# Side-chain requirements of a minibinder for a Blautia protein kinase

The binder covers a largely hydrophobic, helical surface of a non-specific serine/threonine protein kinase from Blautia, together with the loops beside it. The starting design is an 85-residue minibinder with three helices. Nothing here is measured: the complexes are computed, and each effect on binding is estimated from the modelled interface.

Target sequence: MCLIGNVLKERYCIVEQIGHGGGGSLYLAKDMELGICRAVKEIPIAKKKEARLMQHLEYPAIPKIIDYVETGEYCYLIMEYIKGQSLGELLRSGKRFSLREILALGKEIARVLEYLHSRKPPVCYGDLKPDNLMFSETGHLYLIDLGSAMFDHCKFCSNGTPILKLAVHPF

Starting binder sequence: MNEEAVQLIIQVISAIDKYRYKRLKAARNNDDDEEEIERLRKAYKEALEELAKAFVKLAKSDSDDDDDDDDLDDEVEEFFDALAL

Here is the predicted structure of the unmutated complex.
């Protein structure tokens, strides 16, 4: 709320909040130099080392990180804004996927995780869910709001033990 | 069901994410949390088994259209190979 209307680095005008999770808030911003939209992740300044690590990620299915901005209590990752629909939105709309599409999706996500896990230090995605998987208007898959476990410290895997085991769901 | 298979893939990959990360983190900290790592490994293996059952069921409920069916079996096998640790 209090960030809306602010201009970061005399360039990025914050327009609205588009999410909250993964250790911070996500905003839509207008890049006043280029006239296009950006995604902005607000991160506590105490986690700036982790935010700096995210700047080095470069993979086709990961939105490009354009800029990094520090203010007093926060730092901000300025990222490519992905226009499109999430997998969650597509499923809720009744979209059906062929078995081939489901396999291709799973393989593509698995390759992104392999990239993240091979980083030094390793990166955990953490909050993998359909709403964090975006299909661009050209059909390309993006993992958005990644790295949340790095910002949301230490007990993620222990506290967030998966309860969604398919062993409890009949087929 | 189509949505169930999509959710199942997400669950399996989420289990891989947590298992691999915990192993790598434990190695860096020189702290071998063997009980939790084994628990995560079992959860991952169970999720893989449930996904395999779901794919068999999806293949059987296929409309018997045999275009590219030979390639489909190979793609399923490649998928599980890609997920193996």

Binder helix 1 runs from target F97 to the loop around target C124, while helices 2 and 3 meet the stretch from target L99 to K107. Every residue named here with a number above 85 belongs to the target, and all others to the binder. Each variant is compared with the parent sequence, the best design up to that point.

## The ends of the contact surface

The first variant is D17I+E36V. Binder D17 lies against target L113, C124 and Y125 and hydrogen-bonds to H117 and the backbone of Y125 and G126, whereas E36 has no stable contact. The variant should bind far less tightly than the parent sequence, according to the model. No reliable complex emerges. Isoleucine cannot make the aspartate's side-chain hydrogen bonds, which is the likelier cause, although E36V is not tested separately.

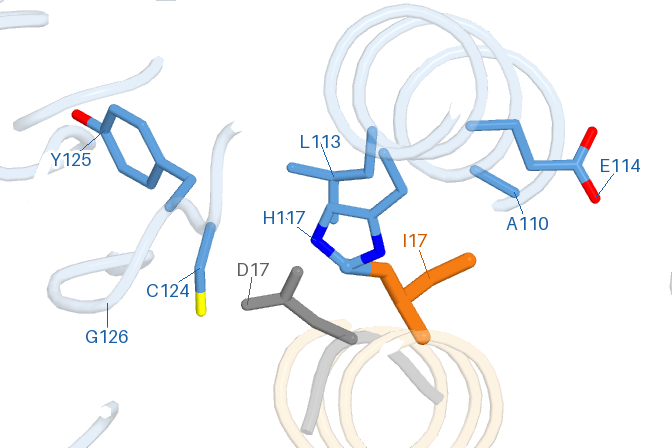
D17I near target L113, H117, Y125 and G126, with the old side chain in gray, the new one in orange and target residues in blue. Dashes in these pictures mark polar contacts in a single prediction; some don't hold up in repeat predictions, and the text doesn't count them.

L24F+F79I replaces a leucine touching target H117 and P122 and a phenylalanine covering L103, G106 and K107. With these edits, predicted affinity falls. The binder shifts, F24 retains only P122, I79 retains only K107, and the E75–R100 salt bridge and V76–L103 contact disappear. Isoleucine probably cannot cover the helix surface as the flat ring does, but either edit may contribute.

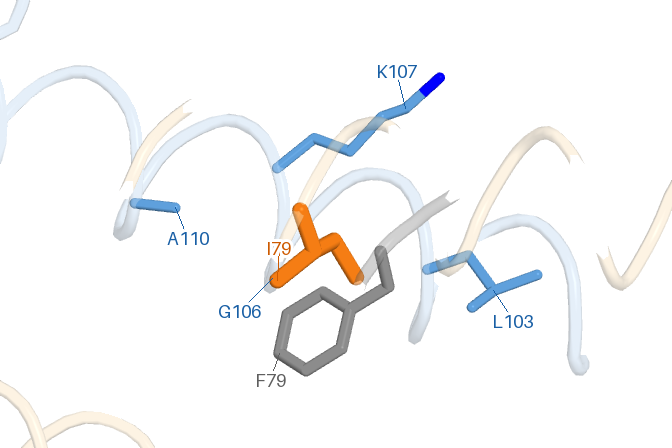
F79I beside target L103, G106, K107 and A110.

## Helix 3 and the outer edge of helix 1

E75F+E78S removes two glutamates that form salt bridges with target R100 and K107, respectively. Grafting it onto the parent sequence leaves the modelled grip about the same. F75 rests against R100, L103 and A104, and S78 hydrogen-bonds to K107. The new contacts may offset the lost salt bridges, or those bridges may be worth little.

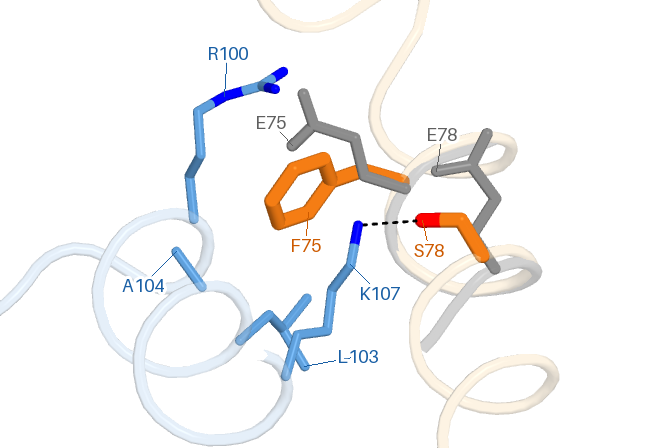
E75F+E78S with target R100, L103, A104 and K107.

E75D+E78D shortens the same two salt-bridging side chains while keeping their charge. The variant is computed to bind about as strongly as the parent sequence. The binder moves, and D75 still pairs with R100, while D78 touches K107 without a salt bridge. This edge appears tolerant of side-chain length.

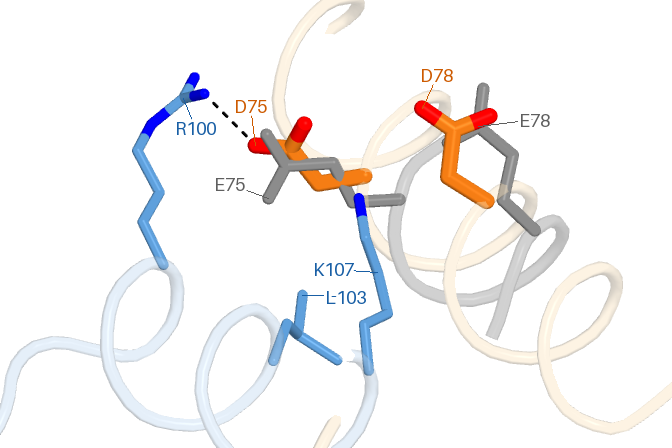
E75D+E78D with target R100, L103 and K107.

In L8V+Q11F, the original L8 has no lasting target contact and Q11 only grazes target L166. The variant is expected to bind about as well as the parent sequence. Neither new side chain settles against the target, although binder Y21 gains a contact with F156. Both positions seem too peripheral for these edits to matter.

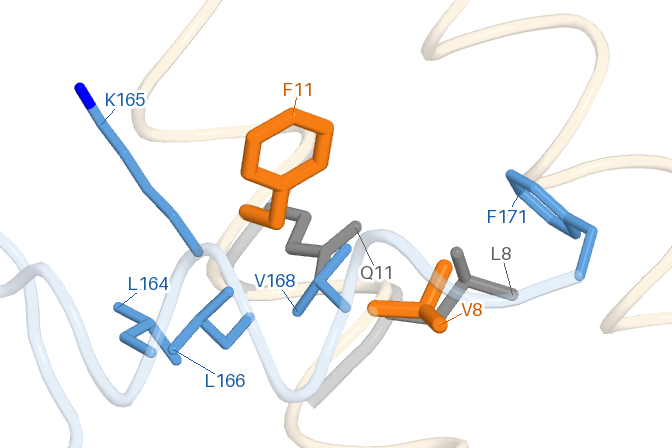
L8V+Q11F with target L164, K165, L166, V168 and F171.

E75Q+L83T neutralizes the glutamate paired with target R100 and replaces a leucine that just reaches A110. Predicted affinity rises sharply, and the variant becomes the parent sequence. Q75 only brushes R100, L103 and K107, and T83 stays marginal at A110. The added contacts are on helix 1: A5 with I102, I9 with G106, and I10 with P130. Closer seating of that helix may explain the gain, but the local contacts do not, and neither edit can be credited alone.

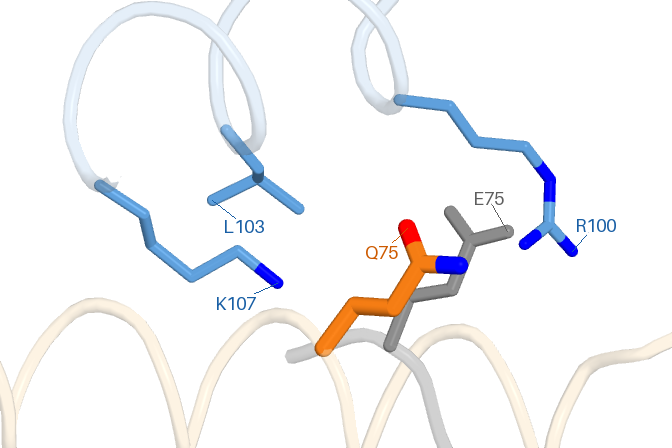
E75Q beside target R100, L103 and K107.

## The hydrophobic face from F97 to L113

A5K+V76E puts charges where binder A5 touches target I102 and V76 touches L103. The edits greatly loosen the modelled grip. The binder has no dependable placement. Both charges would face hydrocarbon side chains, which probably offer nothing to replace the water they must shed.

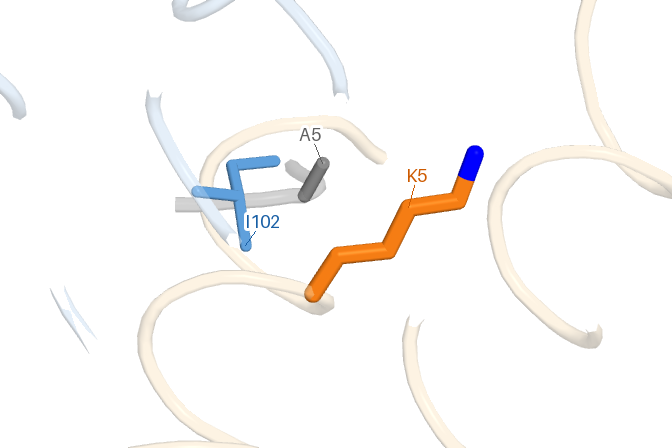
A5K next to target I102.

N2D+I13L alters two sites on helix 1. N2 contacts target R96, F97 and I102 and hydrogen-bonds to the F97 backbone, while I13 lies against G106, I109, L113 and L128. The variant is predicted to bind more strongly and becomes the parent sequence. D2 keeps the hydrogen bond and adds a salt bridge to R96, and L13 exchanges L128 for A110. As the binder shifts, V6 reaches F97, Y21 reaches P122 and D17 gains a backbone hydrogen bond with H117, while R28 leaves D152. Charge pairing and a better fit of leucine are both plausible contributors.

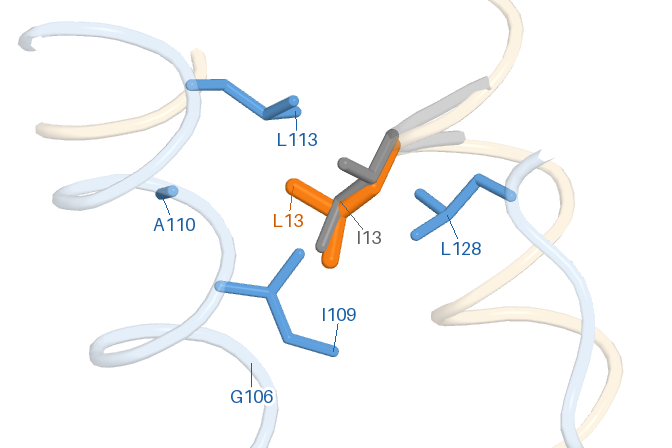
I13L among target G106, I109, A110, L113 and L128.

L13Q+E78A replaces that leucine, which contacts target G106, I109, A110 and L113, and the glutamate paired with K107. The variant should bind less tightly than the parent sequence in the model. The binder moves, Q13 hydrogen-bonds to the G106 backbone but loses L113, and A78 has no stable contact. Because earlier variants tolerate edits at 78, a polar amide in the nonpolar site at 13 is the stronger suspect.

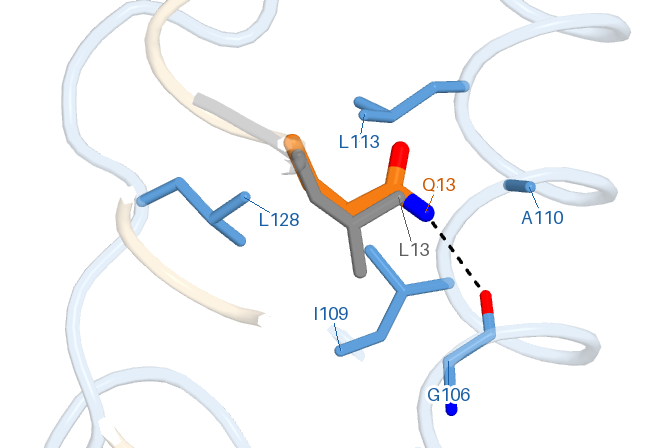
L13Q among target G106, I109, A110, L113 and L128.

V6I+V76M enlarges two valines, one contacting target L87, L91, F97 and I102 and the other L103. Computed affinity rises, and both edits are carried forward. The new side chains keep the same partners, while the binder shifts and S14 leaves L128. Larger nonpolar groups may fill the same spaces more completely, though their individual shares are unknown.

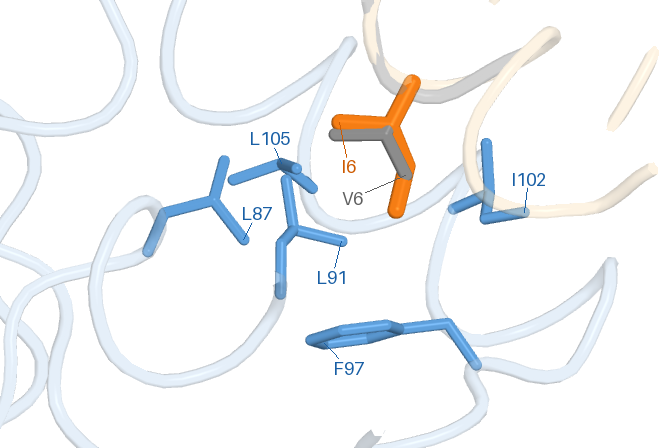
V6I among target L87, L91, F97, I102 and L105.

D2L+L13I replaces the aspartate bonded to target R96 and F97 and restores isoleucine where L13 contacts G106, I109, A110 and L113. Grafting it onto the parent sequence loosens the predicted grip. L2 touches only I102, and I13 trades A110 back for L128. The E3–L91 and A5–I102 contacts and the D17 backbone bond to H117 are lost, although Y21 gains a hydrogen bond to the F151 backbone. Losing the polar attachment at the start of helix 1 is a reasonable explanation, but position 13 again changes with it.

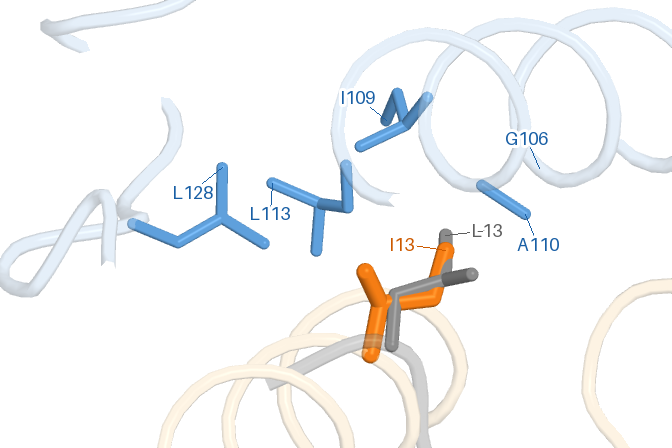
L13I among target G106, I109, A110, L113 and L128.

## The loop-facing side of helix 1

In Q7M+K25V, the original Q7 grazes target L91 and P130, and K25 has no persistent contact. The variant is modelled as binding about as strongly as the parent sequence, which is retained. M7 settles against P130 and V25 against D152. These rim contacts apparently add little.

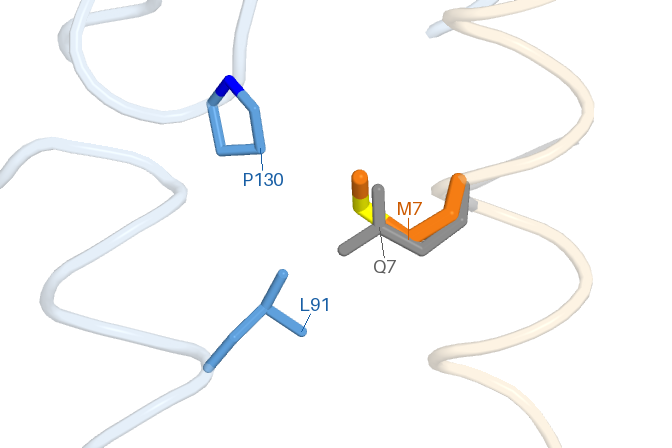
Q7M near target L91 and P130.

Q7M+Y21F combines the same edit of the marginal Q7 with removal of the hydroxyl from Y21, which rests on target V123 and C124. The variant is expected to bind about as well as the parent sequence and is not carried forward. M7 again meets P130, and F21 adds P122, M150, F151 and D152 to the tyrosine's partners. The hydroxyl seems dispensable, and wider contact does not by itself improve the prediction.

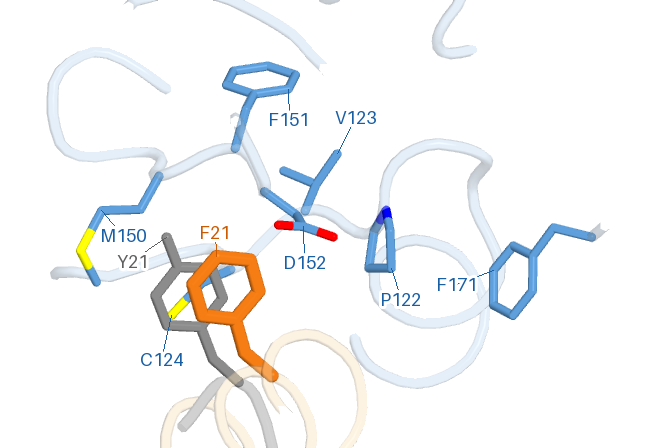
Y21F with target P122, V123, C124, M150, F151 and D152.

## Where the three helices meet the target

I9K+F55E introduces charges where I9 contacts target I102 and G106 and F55, on helix 2, contacts L99 and L103. Predicted affinity falls steeply. K9 keeps only G106, and E55 scarcely reaches either leucine. The displaced binder gains an R20–E114 salt bridge but loses the D71–R100 bridge and the A5–I102 and I6–L87 contacts. Charged groups probably disrupt the nonpolar core of the interface.

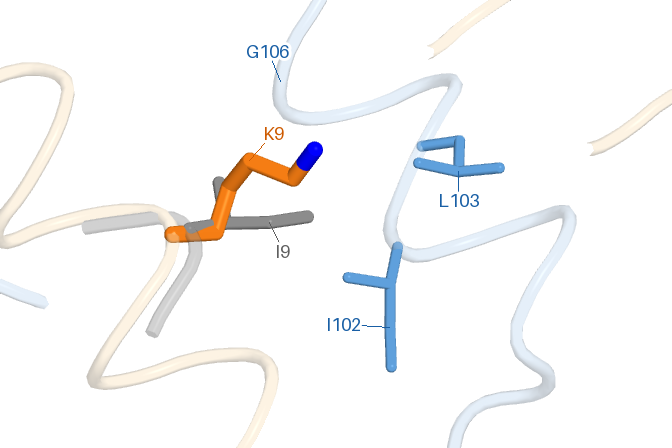
I9K beside target I102, L103 and G106.

I6V+L72D shrinks the isoleucine against target L87, L91, F97 and I102 and puts a charge where L72 touches L99. The edits loosen the computed grip. Both positions keep their partners, but I10 loses P130 and L133, while new contacts include a Q75–K107 hydrogen bond. Poorer filling at 6 and a carboxylate beside L99 could each account for the decline.

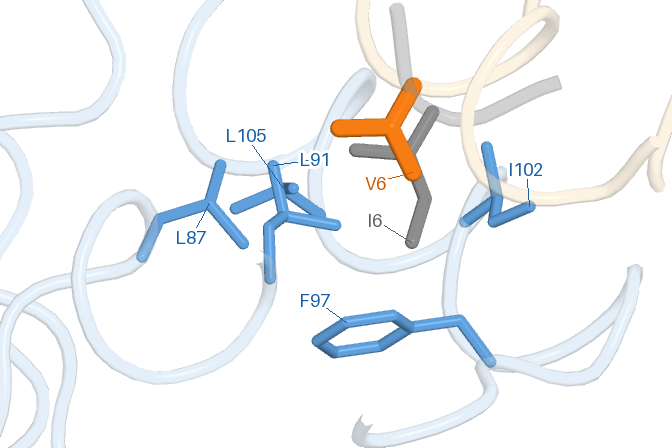
I6V among target L87, L91, F97, I102 and L105.

Y21H+F79S changes the tyrosine on target V123 and C124 and the phenylalanine over L103, G106 and K107. The variant is predicted to bind far less strongly than the parent sequence. H21 keeps the tyrosine's partners and adds a hydrogen bond to the P122 backbone, whereas S79 has no stable contact. The binder shifts, and A5, I6 and L58 lose I102, L87 and L99, respectively. Loss of the ring at 79 is the likelier cause, consistent with L24F+F79I.

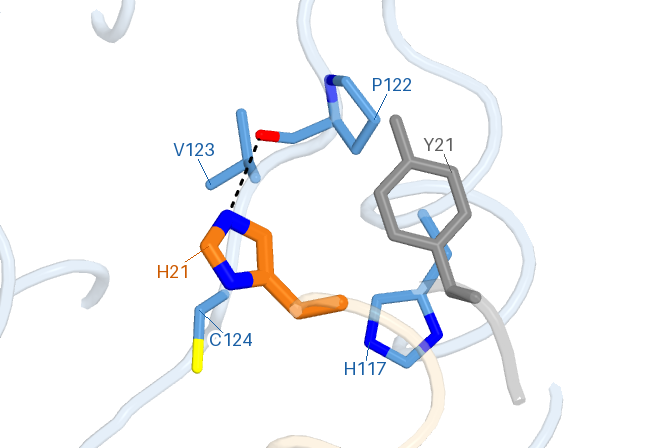
Y21H near target H117, P122, V123 and C124, with the old binder laid onto the new pose.

In K18V+F55N, the original K18 only skims target C124 and G126, while F55 covers L99 and L103. The variant should bind much less tightly in the model. The binder moves, V18 meets F156, and N55 keeps just a faint contact with L99. Together with I9K+F55E, this suggests that even a neutral polar group replaces F55 poorly, although neither variant isolates that position.

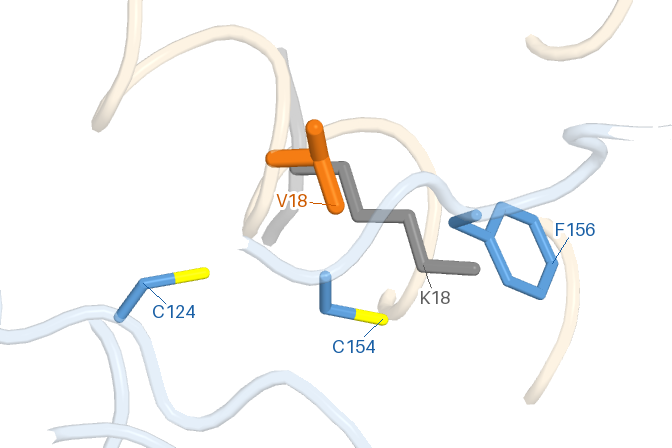
K18V near target C124, C154 and F156, with the old binder laid onto the new pose.

R20M+Y21D replaces the arginine against target H117 and the tyrosine against V123 and C124. Predicted affinity falls sharply. The modelling yields no trustworthy arrangement of the two chains. Phenylalanine and histidine at 21 both preserve the loop contacts, so a short, charged aspartate may fail to cover that surface. R20M may also contribute.

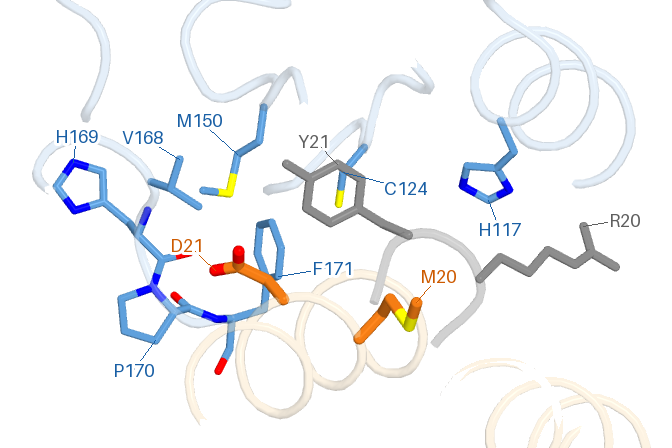
R20M+Y21D near target H117, C124 and M150, with the variant laid onto the earlier design's pose.

## The complete interface

The best design overall carries N2D+V6I+I13L+E75Q+V76M+L83T. It is predicted to bind far better than the starting design, and its interface is modelled with confidence.

Final binder sequence: MDEEAIQLIIQVLSAIDKYRYKRLKAARNNDDDEEEIERLRKAYKEALEELAKAFVKLAKSDSDDDDDDDDLDDQMEEFFDATAL

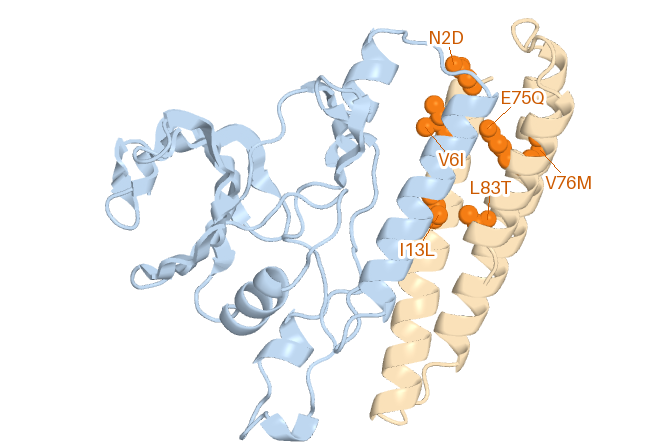
The final complex, with the target in pale blue, the binder in pale orange and side chains that differ from the start as orange spheres.

Since every variant pairs two edits, preferences at single positions remain inferences. The predictions favor a continuous nonpolar face on binder helix 1: I6 against target L87, L91, F97 and I102, A5 and I9 against I102, I10 near L128 and P130, and L13 against I109, A110 and L113. Binder F55, L58, L72, M76 and F79 extend this face across target L99 and L103, with aromatic rings favored at 55 and 79.

Polar groups are favored where the target offers specific partners: binder D2 for R96 and the F97 backbone, and D17 for H117 and the backbone of Y125 and G126. Tyrosine or phenylalanine suits position 21. The edge facing R100 and K107 is more permissive, and the best design has neutral Q75 there alongside the salt bridges of D71 and E78.

The predictions argue against charged or polar side chains on the nonpolar face, removal of the rings at 21, 55 or 79, and loss of the hydrogen bonds at 17. Extra hydrophobic contact at rim positions such as 7 and 25 brings no clear predicted benefit.